Substitutions in a minibinder against a VOC domain-containing protein

The target is a bacterial VOC domain-containing protein.

Target sequence: MIAALDHVQLAAPPASEDLLRSFYIGALGLREIPKPPVLAARGGCWFGTADGGVQLHLGIEDPFRPAAKAHPGLRVRDIDALAERLAAHGAPVVWDDNLPGHRRFYSTDPVGNRLEFLEPLV

Starting minibinder: QGYQRLKYILNGLKHIAKAQGDKEFAHEYDQVLEKGIDDMTREELARIVKRLREVVEEFIRRRQ

Backbone model:
């Protein structure tokens, strides 16, 4: 039986780790999760929420091509504050009202991975 | 510091433009980098960022 979503693997180009940290920690407010030493030599970065409920793994892929449609959907609290933080960071913020019962916007990370952020309506 | 964040954002937009198969947008971005962001006025930087962001926003809208 599948019990939960453990993490989502995304790709990033070689030598992008500082860009990724600036966005995932600095703009999104995630924390970096230390990689096990056996995996650290592969490069890349792991990020997660403080409560451990969400993990994103950014793995190095060469050549790197961001997917046009494939993306994680991330449930957020206070979506307006997040949109403001991402816009101030320079990320695109494209609001969409096509999902009933939610407020949502799409963005991209600093290497072009598509991201969806959503908050249920009350 | 604002310059470094702008350069970082332009790098992300370059990857998206290349993934779209639009080589003219990728070429335009490369020309901005060759000129050197340090040599640009605040107005030139704002215009280039606005243009590249419009490309990304259109890409995002088309994939909904």

All structures and binding changes here are computed predictions, and none is confirmed by measurement.

1. The starting design is the first reference. Its Arg5, in helix 1, touches the target's Ala88 and His89. In helix 3, Phe59 and Arg63 meet target Ala68, and Arg63's backbone hydrogen-bonds to Lys69 and Arg114. What does R5M/F59Y/R63Y do to the strength of the complex? Prediction: Weakens it greatly. The variant cannot be placed reliably on the target, so contacts offer no explanation.

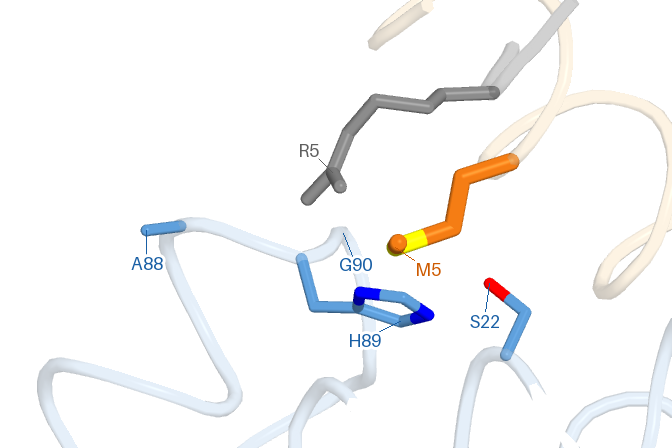
R5M near target Ala88 and His89, overlaid on the reference pose, with the old side chain gray, the new one orange and target residues blue. Each close-up shows one of several predicted models, with close polar atoms joined by dashes; only those that persist from model to model count as bonds in the text.

2. Binder Tyr8, in helix 1, rests against target Phe23, His89 and Pro110, while Ile60, in helix 3, covers Pro92, Val94, Tyr106 and Ser107. Does Y8W/I60F make the binder stick better? Prediction: No, it makes binding much worse. No dependable pose emerges, perhaps because the larger side chains crowd their sites.

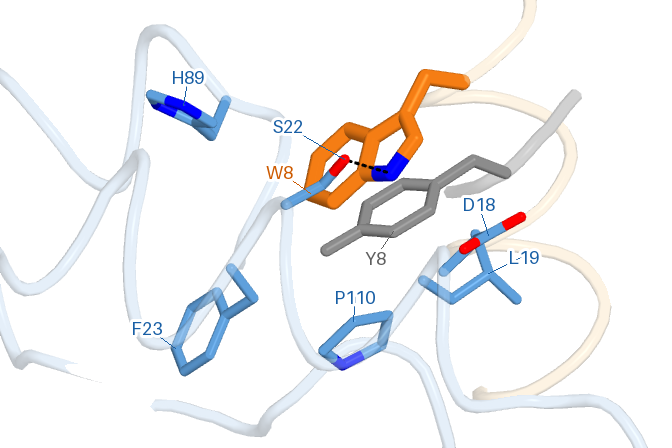
Y8W with target Phe23, His89 and Pro110.

3. R5A/I60L shortens the binder side chain at target Ala88 and His89 and reshapes the one over Pro92 and Val94. Which direction does affinity move? Prediction: Sharply downward. The binding arrangement is uncertain, and either substitution could be responsible.

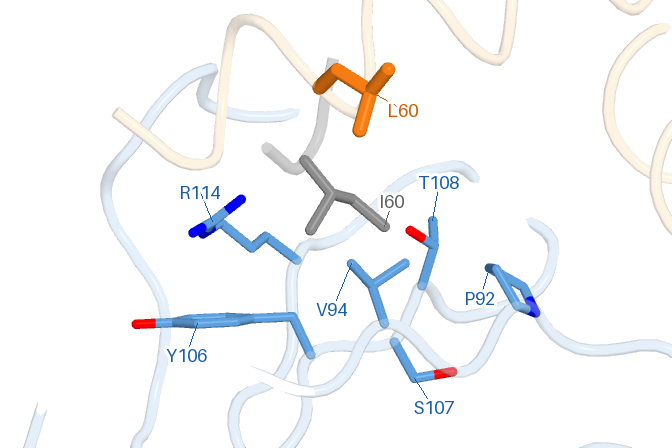
I60L with target Pro92, Val94 and Tyr106.

4. In binder helix 1, Ile16 touches target Gly112 and Ala19 touches Pro66. Would I16V/A19S hurt the binder's grip? Prediction: Yes, it would weaken binding. With no trustworthy pose, a loss of nonpolar contact is only a guess.

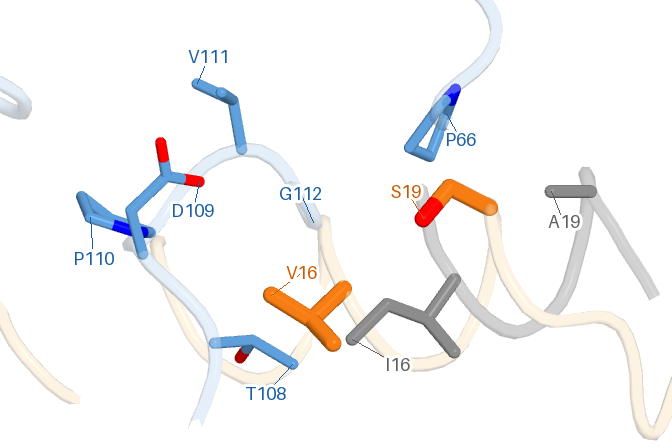
I16V/A19S with target Pro66 and Gly112.

5. Binder Ile16 meets target Gly112, and Arg61, in helix 3, lies against Val94. What is the effect of I16L/R61M on binding? Prediction: Negative. Again the pose is too uncertain to supply a reason.

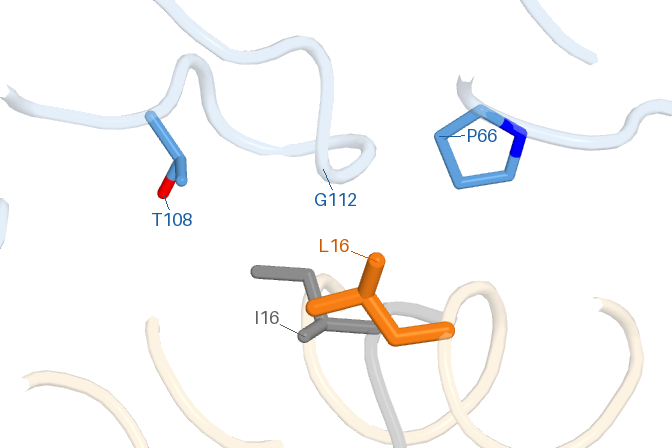
I16L with target Pro66, Thr108 and Gly112.

6. In binder helix 1, Asn11 grazes target Leu19 and Pro110, Gly12 shares a backbone hydrogen bond with Pro110, and His15 contacts Pro13, Phe64 and Val111. What does N11S/G12V/H15N do to the strength of the complex? Prediction: Strengthens it greatly. Ser11 and Asn15 hydrogen-bond to the backbones of target Pro110 and Val111, respectively, and Val12 nestles against Thr108 and Pro110. Asn15 also touches Phe64 and Pro66, while binder Ile16 leaves Gly112. Short polar groups probably suit this loop's exposed backbone, with valine filling space beside it, but the credit cannot be divided. This variant becomes the reference.

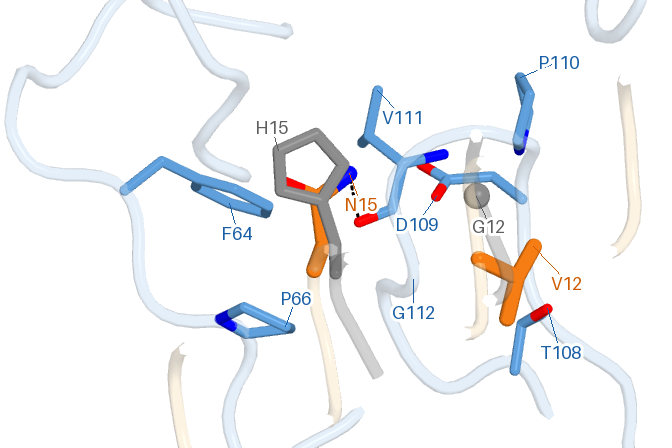
G12V and H15N with target Phe64, Thr108, Pro110 and Val111.

7. Binder Tyr8 now contacts target Phe23, His89, Gly90, Ala91, Asp109 and Pro110 and hydrogen-bonds to Thr108's backbone. Binder Ala19 touches Arg65 and Pro66. Does Y8L/A19E make the binder stick better? Prediction: No, it makes binding worse. Leu8 has no lasting contact, the binder shifts, and Ser11 loses its hydrogen bond. Glu19 reaches target Phe64, Pro66 and Val111, apparently too little to replace the ring's contribution.

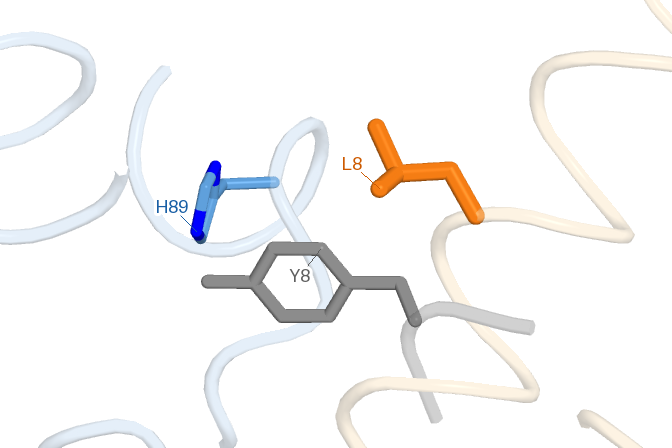
Y8L near target His89, with the old binder overlaid on the new pose.

8. Y8F/I60L removes the hydroxyl from binder Tyr8, which bonds to target Thr108, and alters Ile60, which spans Pro92, Val94 and Tyr106 through Thr108. Which direction does affinity move? Prediction: Downward. Phe8 keeps the ring contacts but lacks the hydrogen bond. Leu60 trades packing with Tyr106 for Arg114, and binder Gln64 loses its hold on Lys69, Asp96 and Tyr106. Both hydroxyl and branching may matter.

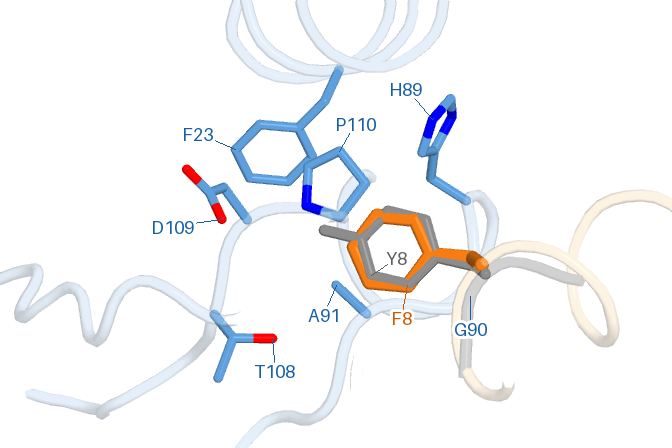
Y8F with target Phe23, His89, Thr108 and Pro110.

9. Binder Ala19 sits against target Arg65 and Pro66, while Arg63 touches Ala68 and bonds through its backbone to Lys69. Would A19Q/R63N hurt the grip? Prediction: Yes, it would weaken binding. Gln19 only skims the target's loop, suggesting a poorer fit than alanine. Asn63 keeps Ala68 and moves its backbone bond to Arg114.

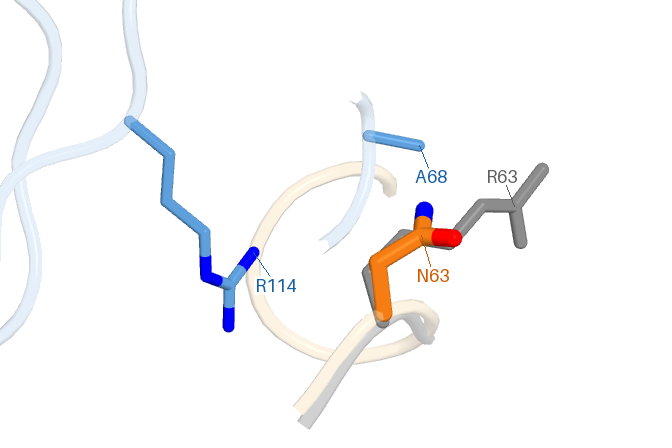
R63N with target Ala68 and Arg114.

10. Binder Tyr8 lies among target Phe23, His89 and Pro110, and Arg53, in helix 3, leans on Pro92. What is the effect of Y8R/R53E on binding? Prediction: Strongly negative. Arg8 retains the bond to Thr108 but loses Phe23, His89 and Asp109, and Glu53 falls out of contact. The hydrogen bond seems insufficient without the surrounding packing.

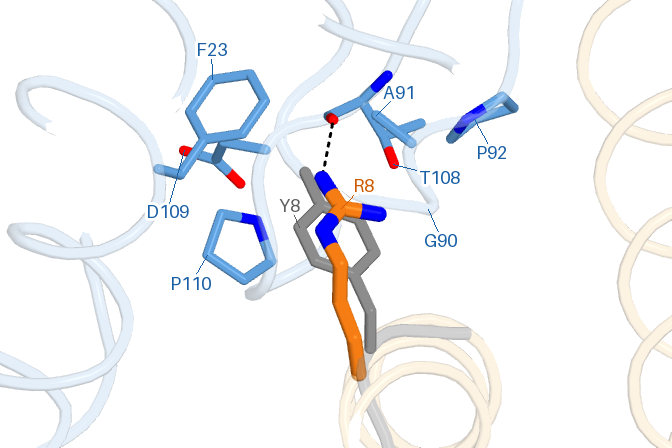
Y8R with target Phe23, Thr108 and Pro110.

11. In binder helix 3, Arg53 touches target Pro92, and Glu57 touches Pro92 and Val94. What does R53Y/E57I do to the strength of the complex? Prediction: Weakens it greatly. Tyr53 keeps Pro92, but Ile57 reaches only Val94. Binder Arg5 loses Ala88 and Gly90, and Ala19 loses Pro66, although Tyr8 and Arg63 gain contacts. The new side chains may unsettle helix 1 indirectly.

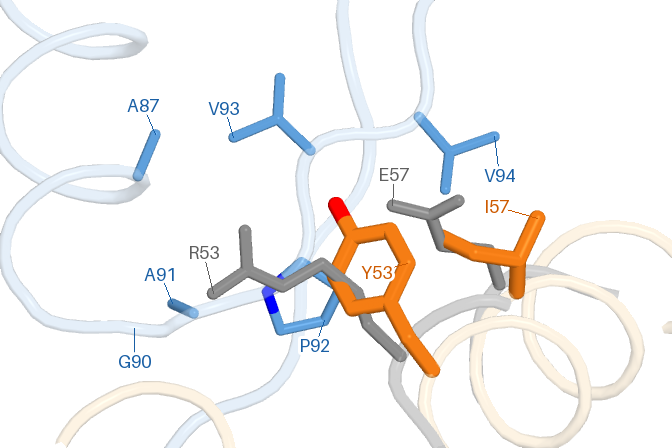
R53Y/E57I with target Pro92 and Val94.

12. Binder Ala19 contacts target Arg65 and Pro66, and Arg61 contacts Val94. Does A19E/R61A make the binder stick better? Prediction: No, it makes binding much worse. Glu19 finds no stable partner, even in target Arg65, and Ala61 hardly reaches Val94. Binder Phe59 also leaves Ala68. Reduced packing by both helices is a likely cause.

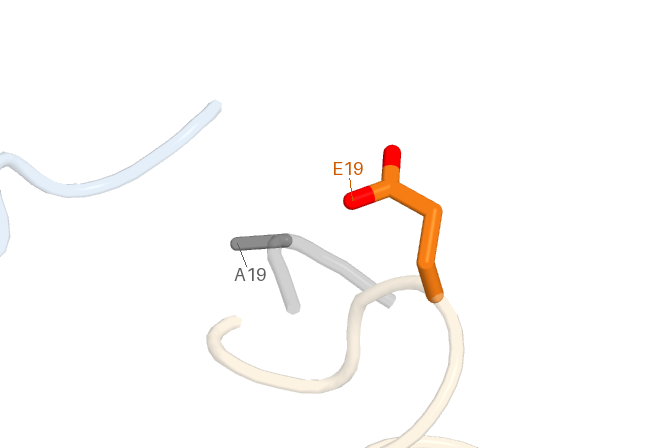
A19E, with the old binder overlaid on the new pose and no target residue near enough to draw.

13. Binder Tyr8 fills the site by target Phe23 and Pro110, Lys18 in helix 1 brushes Arg65, and Arg63 meets Ala68 and Lys69. Which direction does affinity move with Y8S/K18L/R63I? Prediction: Steeply downward. No reliable pose is found. Losing the ring is a plausible cause, though it is not tested alone.

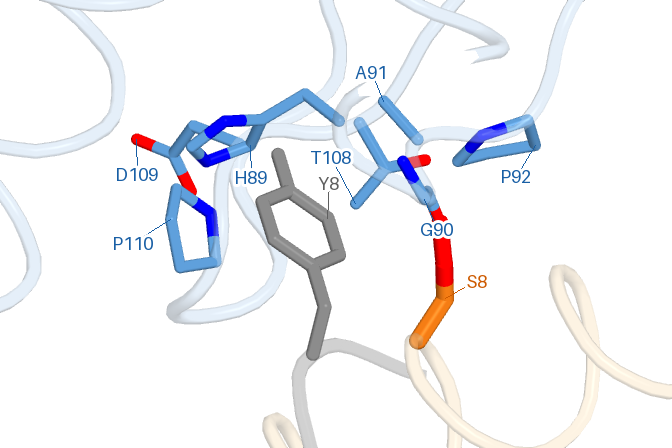
Y8S with target His89, Thr108 and Pro110.

14. Binder Ile60 covers the target strands around Val94 and Tyr106. Gln64, just past helix 3, touches Asp96 and Tyr106 and bonds through its backbone to Lys69. Would I60L/Q64S hurt the grip? Prediction: Yes, it would weaken binding. Leu60 keeps isoleucine's contacts and adds packing with Arg114, but Ser64 retains only Tyr106. Serine may be too short here.

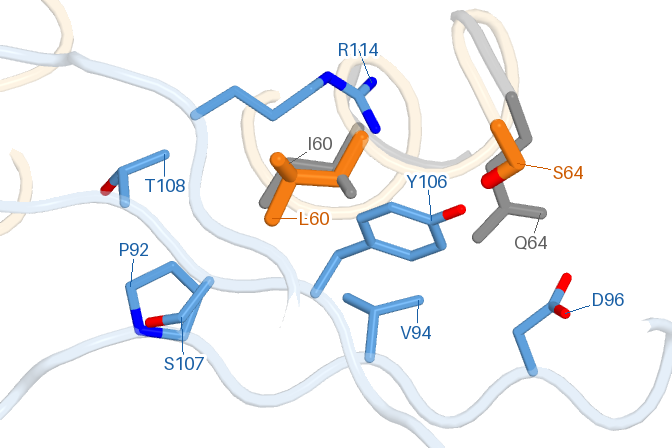
I60L/Q64S with target Val94, Asp96, Tyr106 and Arg114.

15. Y8W/E57D enlarges the binder ring beside target Phe23 and His89 and shortens the side chain on Pro92 and Val94. What is the effect on binding? Prediction: Strongly negative. As with the earlier Trp8 variant, the pose is unresolved. Tryptophan may be too bulky, though Asp57 could contribute.

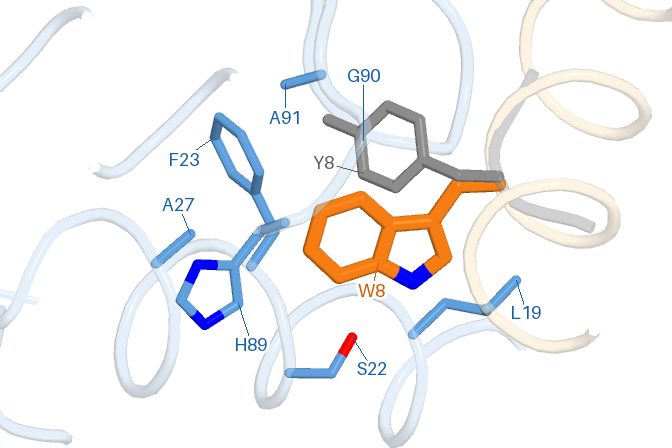
Y8W with target Leu19, Phe23 and His89.

16. Binder Lys7, in helix 1, has no persistent target contact, while Arg63 meets Ala68 and Lys69. What does K7I/R63N do to the strength of the complex? Prediction: Strengthens it. Ile7 lightly touches target Leu19, Asn63 keeps Ala68 and bonds through its backbone to Arg114, and binder Glu57 gains a hydrogen bond to Val93's backbone. That bond may help, but neither substitution is isolated. Since R63N also appears in variant 9, its partner evidently matters. This variant becomes the reference.

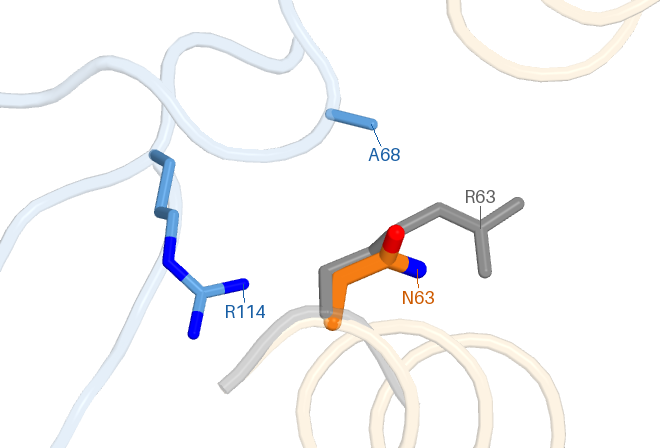
R63N with target Ala68 and Arg114.

17. In binder helix 1, Gly2 sits clear of the target, and Ala19 touches target Arg65 and Pro66. Does G2A/A19Q make the binder stick better? Prediction: No, it makes binding much worse. Ala2 stays out of contact, and Gln19 keeps only Pro66. Binder Val12 loses Gly112, and Glu57 loses its bond to Val93. Glutamine again appears to fit less well than alanine.

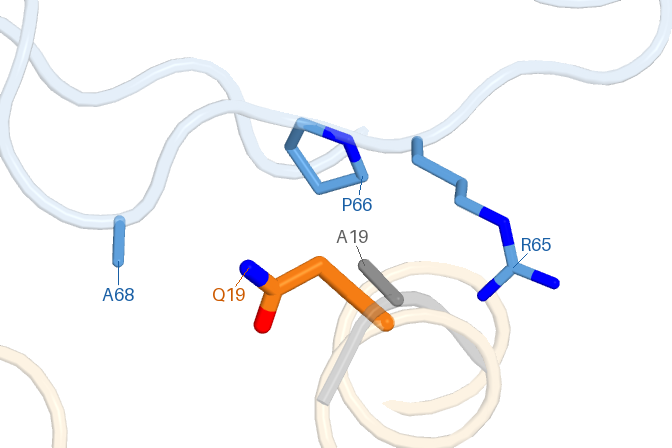
A19Q with target Arg65, Pro66 and Ala68.

The best design is variant 16, carrying K7I/N11S/G12V/H15N/R63N. It is predicted to bind far better than the starting design, with a confidently modelled interface.

Final minibinder: QGYQRLIYILSVLKNIAKAQGDKEFAHEYDQVLEKGIDDMTREELARIVKRLREVVEEFIRRNQ

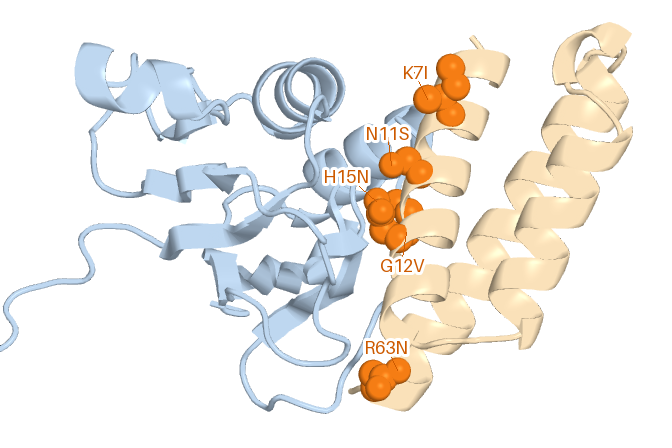
The final complex, with the target pale blue, the binder pale orange and side chains that differ from the start as orange spheres.

For this target, the predictions favor an interface carried by binder helices 1 and 3. In helix 1, Tyr8 offers both a ring for target Phe23, His89 and Pro110 and a hydroxyl for Thr108's backbone. Short polar side chains at binder positions 11 and 15 bond to the target's backbone at Pro110 and Val111, with a compact nonpolar valine at 12. Arg5 reaches target Ala88, and small Ala19 fits against Arg65 and Pro66.

In helix 3, the predictions favor branched, nonpolar Ile60 over the target's strands, with the long side chains of Glu57 and Arg61 along Val94. Binder Phe59 and Asn63 meet target Ala68, and Gln64 extends to Asp96 and Tyr106.

They disfavor replacing binder Tyr8 or Ile60, even conservatively, putting polar side chains at 19, or shortening residues 57, 61 and 64. Because every variant combines substitutions, each of these preferences remains an inference.